Editing a minibinder against a CBM20 domain-containing protein

The target is a CBM20 domain-containing protein from Gammaproteobacteria.

Target sequence: MPASGRRAGSVVTVIVAKYDVGFGNSLYIRGEGAGLSWDTSVLMKNVENDVWVWTTNEMTEGMVSFKFLINDSTEHWSSGDNLSASAGETTTVSPSF

Starting binder: NMSYAELLNYSPDELAEKFEEAMENYGKSDEADMQVAKLAVAMQRIAEKRLAKKKKKKGKKKQ

The predicted pose of the binder on its target:
């Protein structure tokens, strides 16, 4: 059956953290879902001085739960409750530490 | 690879296509990964500009 050869759309998930961590520091993300782990950090990409990004196209549905760390240090977690992002959406936050 | 400022000159459809193509090379090089990150931010910025324009256009009278 030659169904349409066109995908309905690509599912891409983006998390943007707006925070100036200062010279020599980096922002990391941990969480649950989409391959994230509370035990292993992922280094975020620094697009601008105060803009850090994590992306994936392997998340098809559901949500991720996440927080940030400065320099992969468990003593420098972002403050507040865990954050959430839905598959296929761009979620932008301004975390506090 | 293109700078963030250059990406802001493309249409949303063009950026979406570039983003999907860049994602196919995700993990293969630092340049490809950074390009994906730049595209994600540019797409968000362009979407915000379009919403702002819609609000201005919708806010005016007719008659």
């Amino acid at each position: 059956m030659p169904a349409s050869g066109r995908r309905a759309g690509s599912v891409v998930t983006v998390i943007v953290a707006k925070y100036d961590v200062g010279f020599g520091n980096s922002l990391y993300i941990r969480g649950e879902g989409a391959g994230l782990s509370w035990d292993t950090s992922v280094l975020m990409k620094n697009v601008e001085n105060d803009v850090w990004v994590w992306t994936t196209n392997e998340m098809t549905e559901g949500m991720v739960s996440f927080k940030f760390l400065i320099n992969d240090s468990t003593e420098h977690w972002s403050s507040g409750d865990n954050l959430s992002a839905s598959a296929g959406e761009t979620t932008t936050v301004s975390p506090s530490f | 690879n293109m700078s963030y400022a250059e990406l802001l000159n493309y249409s949303p459809d063009e950026l979406a296509e570039k983003f999907e193509e860049a994602m196919e090379n995700y993990g293969k090089s630092d340049e490809a990964d950074m390009q994906v990150a730049k595209l994600a931010v540019a797409m968000q910025r362009i979407a915000e500009k379009r919403l702002a324009k819609k609000k201005k256009k919708k806010g005016k009278k007719k008659q």

All structures and changes in binding described here are computed predictions, not measurements.

The first mutant combines p.Ala37Ile and p.Ala40Val, and it scores far below the starting design, which serves as the reference. In the binder's third helix, Ala37 rests against target Val53 and Ala40 against target Val14. With both enlarged, the model finds no reliable placement for the binder. The branched side chains may need more room than this arrangement allows.

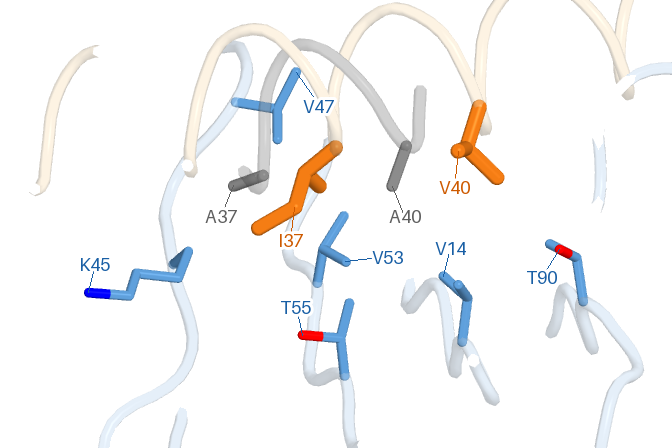
The edits p.Ala37Ile and p.Ala40Val near target Val14 and Val53, with old side chains in gray, new ones in orange and target residues in blue. In every panel, a dashed line is a polar contact in that particular model; some don't hold up in repeat predictions, and the text doesn't count them.

Together, p.Glu20Tyr and p.Lys38Glu are expected to hurt binding. Binder Glu20, in the second helix, has no lasting contact with the target, and Lys38, in the third, only grazes target Val47. The mutant's position on the target is uncertain, so neither the added ring nor the reversed charge can be singled out.

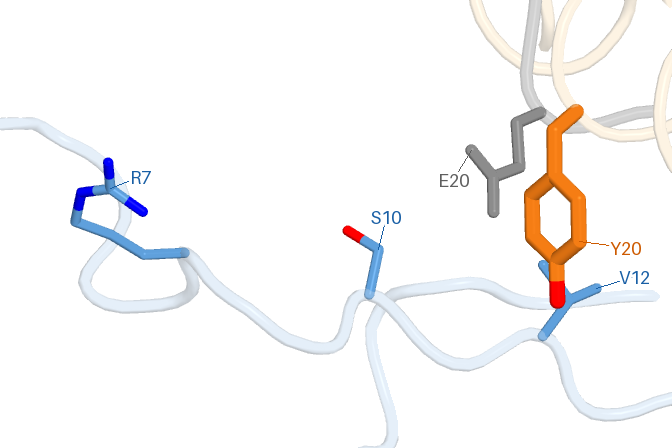
The edit p.Glu20Tyr near target Arg7, Ser10 and Val12.

On its own, p.Ala37Ile scores far below the reference. The alanine's contact with target Val53 again gives way to an uncertain placement. This edit is therefore enough to account for the first result, and it suggests that isoleucine fits poorly among the binder's present side chains.

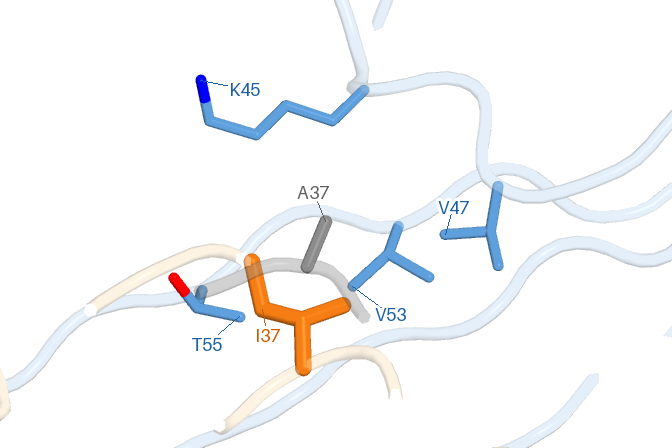
The edit p.Ala37Ile near target Lys45, Val47, Val53 and Thr55.

With p.Arg50Glu, the binder is more likely to bind, by the model, and this mutant becomes the reference. Neither residue at this third-helix position holds a contact with the target, so the interface offers no explanation. One possibility is that an acidic side chain eases repulsion near the binder's lysine-rich end.

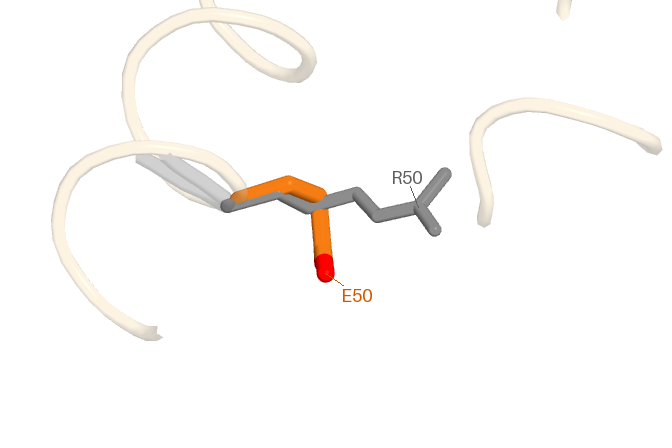
The edit p.Arg50Glu, with the old binder laid onto the new pose and no target residue close enough to draw.

The edit p.Tyr26Lys scores below the new reference. From a binder loop, Tyr26 lies against target Thr55, Thr56 and Asn57, hydrogen bonding to Thr55 and to the backbone of both threonines. Lysine only brushes Thr55 and Asn57, although binder Met34 gains a contact with target Asn46. A flexible chain probably cannot replace a broad ring tipped with a hydroxyl.

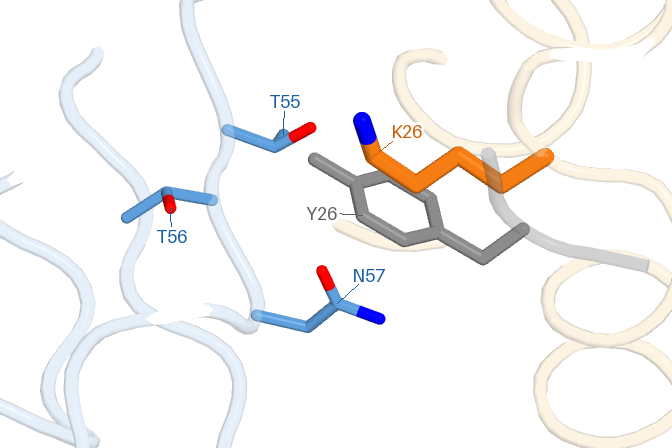
The edit p.Tyr26Lys beside target Thr55, Thr56 and Asn57.

Next, p.Phe19Ile is expected to hurt. Phe19 reaches from the binder's second helix to target Val12, a contact that isoleucine does not maintain. Both are hydrophobic, but the shorter side chain seems to lack the necessary reach in this arrangement.

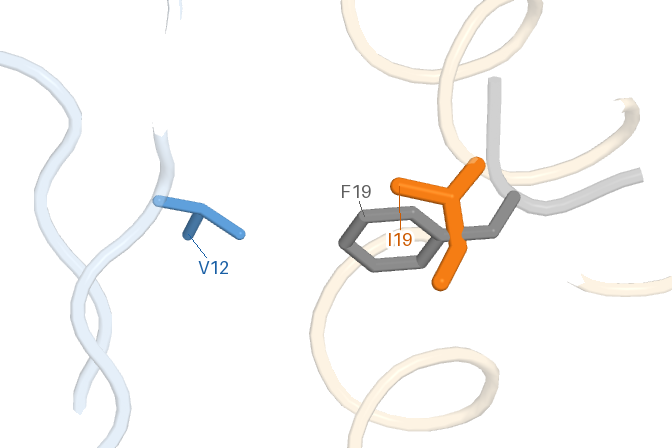
The edit p.Phe19Ile near target Val12.

The p.Asp33Asn mutant is less likely to bind, by the model. Asp33, in the binder's third helix, sits against target Lys45, whereas asparagine hardly meets it. Since the two side chains are similar in shape, lost attraction to the positive lysine is a plausible cause.

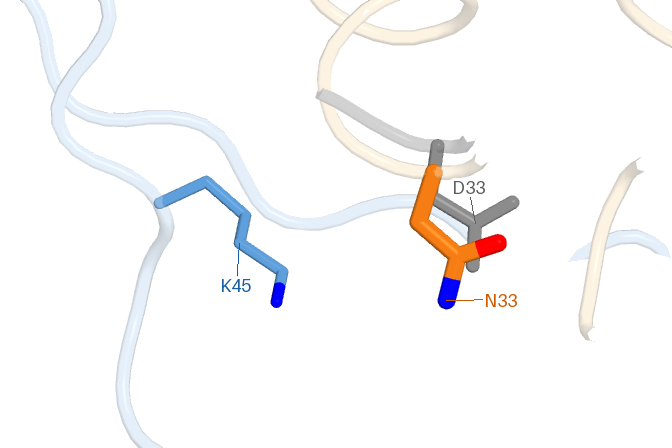
The edit p.Asp33Asn near target Lys45.

In the second helix, p.Met23Asn scores below the reference. Like methionine, asparagine contacts target Val12, and it adds a hydrogen bond to the backbone of target Ser10. The extra bond may not make up for putting a short polar group where a longer, largely nonpolar chain covers the valine.

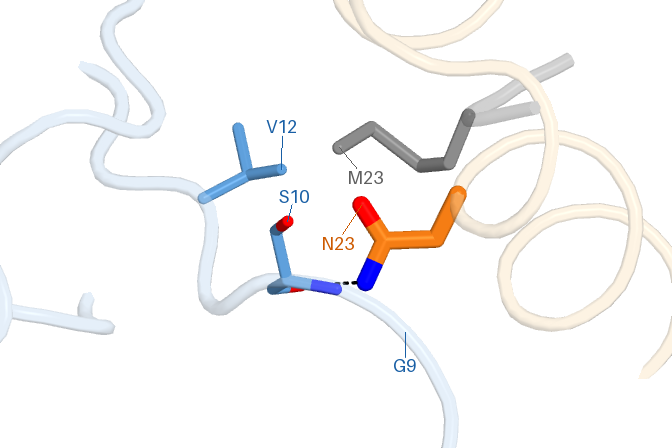
The edit p.Met23Asn near target Gly9, Ser10 and Val12.

The edit p.Tyr4Gly is expected to hurt binding. Tyr4, in the binder's first helix, leans on target Val47 and Glu48, while glycine keeps only a faint touch on Glu48. Binder Gln44 gains a contact with target Thr90, but binder Tyr26 loses its hydrogen bond to the target's Thr56 backbone and binder Val41 leaves target Val51. The tyrosine may thus help seat the whole binder, and glycine may also loosen the helix.

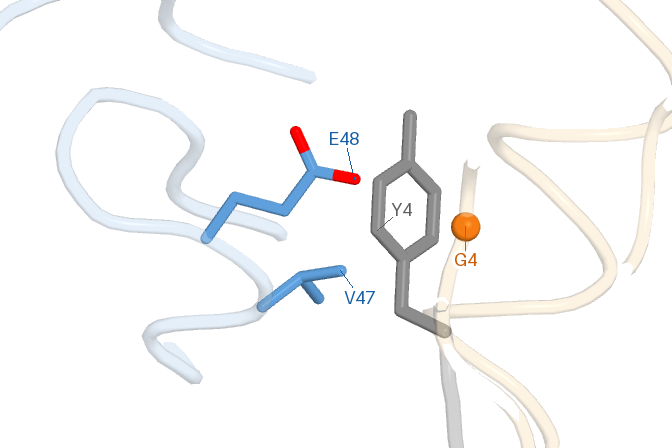
The edit p.Tyr4Gly beside target Val47 and Glu48.

Back in the loop, p.Tyr26Thr scores below the reference. Threonine has a hydroxyl too, but it makes none of the tyrosine's hydrogen bonds to target Thr55 and Thr56 and merely skims Asn57. It is probably too short to span this patch.

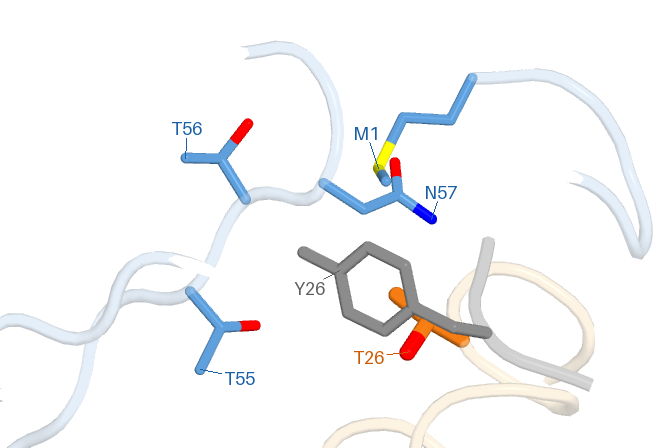
The edit p.Tyr26Thr with target Met1, Thr55, Thr56 and Asn57.

The pair p.Met23Lys and p.Val41Ala is expected to help, and both edits pass into the reference. Lys23 keeps the methionine's contact with target Val12, presumably through its hydrocarbon stem. In the third helix, Val41 lies on target Val47 and Val51, whereas Ala41 meets target Val16 as the binder shifts.

In the new position, binder Tyr4 reaches target Val51, binder Gln44 reaches target Thr90, and binder Glu48 forms a salt bridge with target Lys18. Binder Phe19 leaves target Val12. The smaller residue at 41 may let the helix settle differently, but neither edit is tested alone, so the gain belongs to the pair.

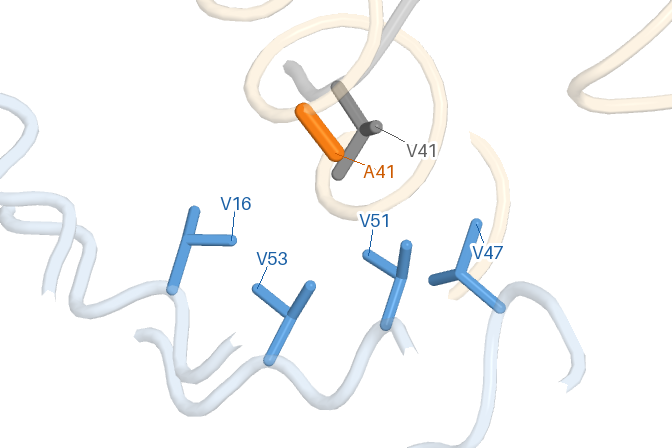
The edit p.Val41Ala among target Val16, Val47, Val51 and Val53.

By the model, p.Tyr26Glu makes binding less likely. Glutamate stays well engaged, contacting target Val12, Thr56 and Asn57 and hydrogen bonding to Thr55 and Asn57. However, the tyrosine's bonds to the target backbone at Thr55 and Thr56 disappear, binder Tyr4 leaves target Val51, and binder Ala41 leaves target Val16. Taken with lysine and threonine, this suggests that the site prefers an aromatic ring with a well-placed hydroxyl to polar contacts alone.

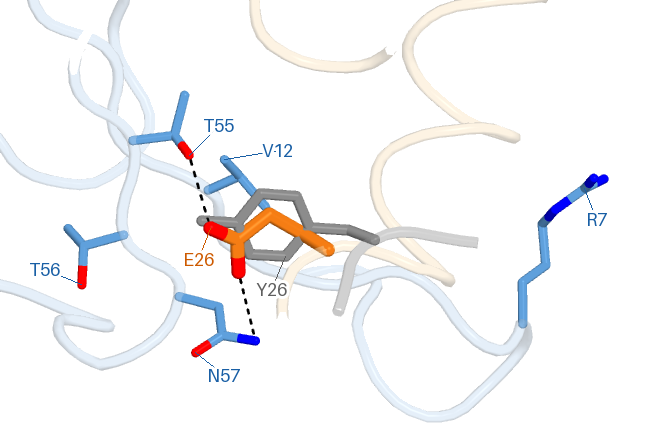
The edit p.Tyr26Glu with target Arg7, Val12, Thr55, Thr56 and Asn57.

The p.Glu31Ala mutant scores about level with the reference and is not kept. Neither side chain at this third-helix position engages the target consistently, which fits the neutral result. Binder Tyr4 loses its contact with target Val51 at no evident cost.

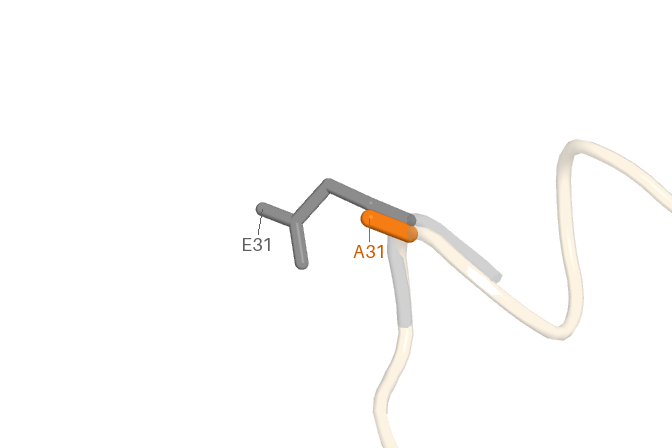
The edit p.Glu31Ala, with no target residue close enough to draw.

Tried on the current reference, p.Ala37Ile is expected to help and is carried forward. Alanine contacts only target Val53, while isoleucine also reaches target Lys45, and the binder shifts again. Binder Tyr4 gains a hydrogen bond to target Glu48, binder Tyr26 reaches target Val12, and binder Ala41 meets target Val47. In exchange, binder Tyr4, Met34 and Lys38 lose their contacts with target Val51, Lys45 and Val47, respectively.

The same edit scores far below the starting design when made there, but the binder now carries Lys23, Ala41 and Glu50. Position 41 is one helical turn from 37, so trimming it may have made room for isoleucine, though no mutant isolates that link.

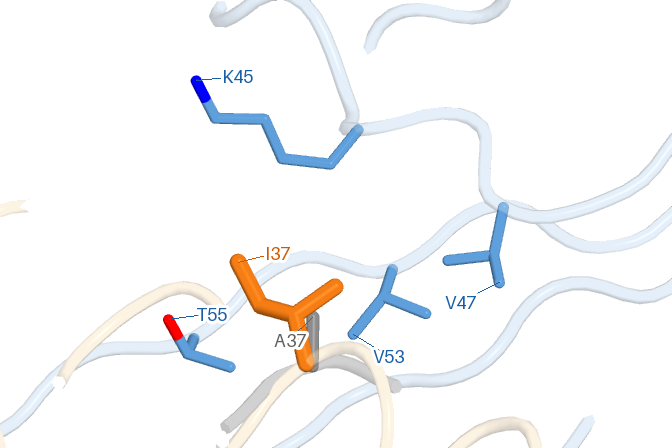
The edit p.Ala37Ile near target Lys45, Val47, Val53 and Thr55.

Combining p.Glu31Ala with p.Gln44Val leaves predicted binding about unchanged, and the reference stays. Binder position 31 remains out of steady contact. Gln44, in the binder's third helix, touches target Lys18 and Thr92 and hydrogen bonds to Thr92, while valine touches target Val16 and Lys18. The new hydrophobic contact may offset the lost hydrogen bond.

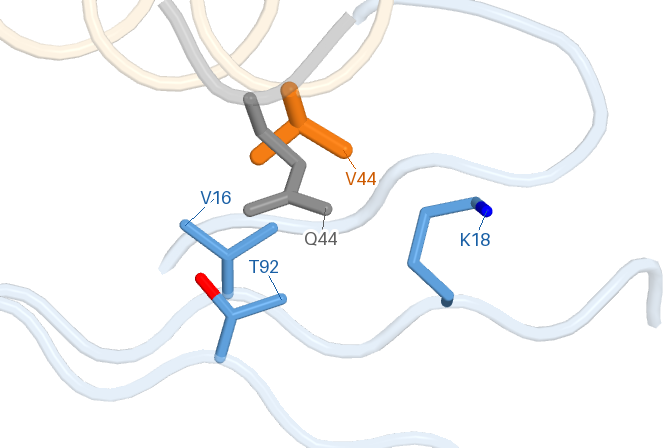
The edit p.Gln44Val near target Val16, Lys18 and Thr92.

The edit p.Tyr4Trp scores far below the reference. Like tyrosine, tryptophan lies against target Val47 and Glu48 and hydrogen bonds to Glu48, so the contacts do not explain the drop. With glycine also disfavored, the site may need something close to tyrosine's particular size and shape.

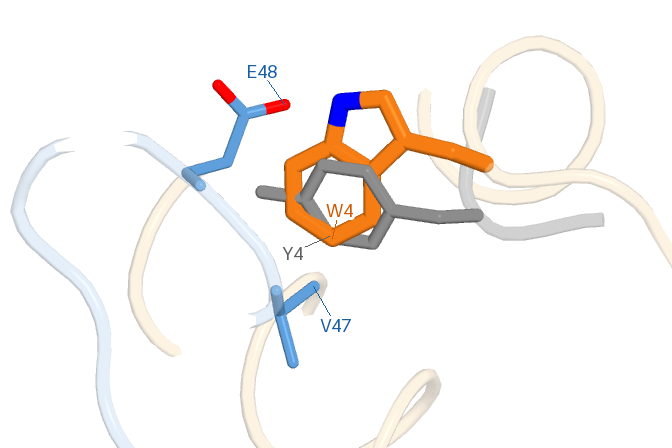
The edit p.Tyr4Trp beside target Val47 and Glu48.

The mutant with p.Gln44Val and p.Leu51Lys is about as likely to bind as the reference, by the model, and is not adopted. Valine contacts target Val16, Lys18 and Thr92 but lacks the glutamine's hydrogen bond. Binder position 51, farther along the same helix, has no stable target contact as leucine or lysine. Again, the bond to Thr92 appears replaceable.

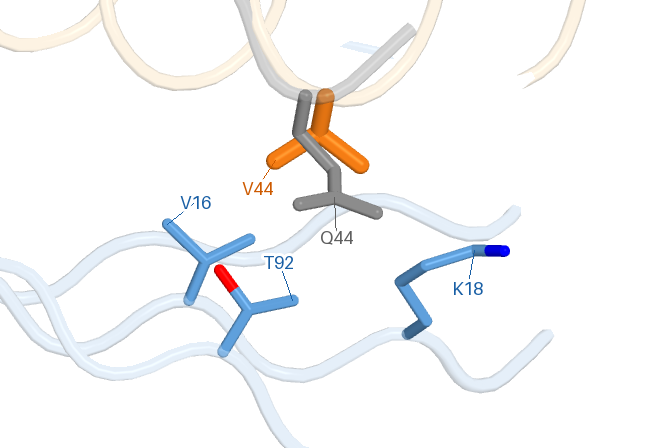
The edit p.Gln44Val near target Val16, Lys18 and Thr92.

The best design overall carries p.Met23Lys, p.Ala37Ile, p.Val41Ala and p.Arg50Glu. It scores far above the starting design, and its interface is predicted with confidence.

Final binder: NMSYAELLNYSPDELAEKFEEAKENYGKSDEADMQVIKLAAAMQRIAEKELAKKKKKKGKKKQ

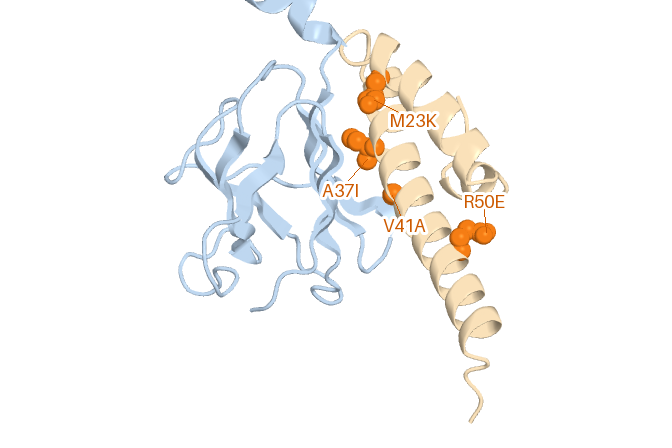
The final complex, with the target in pale blue, the binder in pale orange and the side chains that differ from the start as orange spheres.

The predictions favor a binder that covers the valines of the target's strands and places a tyrosine at either side. Binder Tyr26 spans target Val12, Thr55, Thr56 and Asn57 and hydrogen bonds to Thr55, while binder Tyr4 covers target Val47 and bonds to target Glu48. Between them, the model prefers a large hydrophobic residue at binder position 37, against target Lys45 and Val53, in a design with a small one at 41, against target Val47. A long side chain at binder position 23 appears to suit target Val12.

Charge pairing completes the modelled interface, with salt bridges from binder Arg45 to target Glu48 and from binder Glu48 to target Lys18, though neither binder residue is itself edited. Acidic residues are favored at binder position 33, near target Lys45, and at 50, away from the interface. Position 44 appears to accept glutamine or valine, and positions 31 and 51 seem tolerant.

The predictions argue against exchanging either tyrosine for the residues tried, against isoleucine at binder position 19 or asparagine at 23 or 33, and against pairing Tyr20 with Glu38. They also disfavor enlarging position 37 in the otherwise unedited binder, since the value of that edit depends on the rest of the design.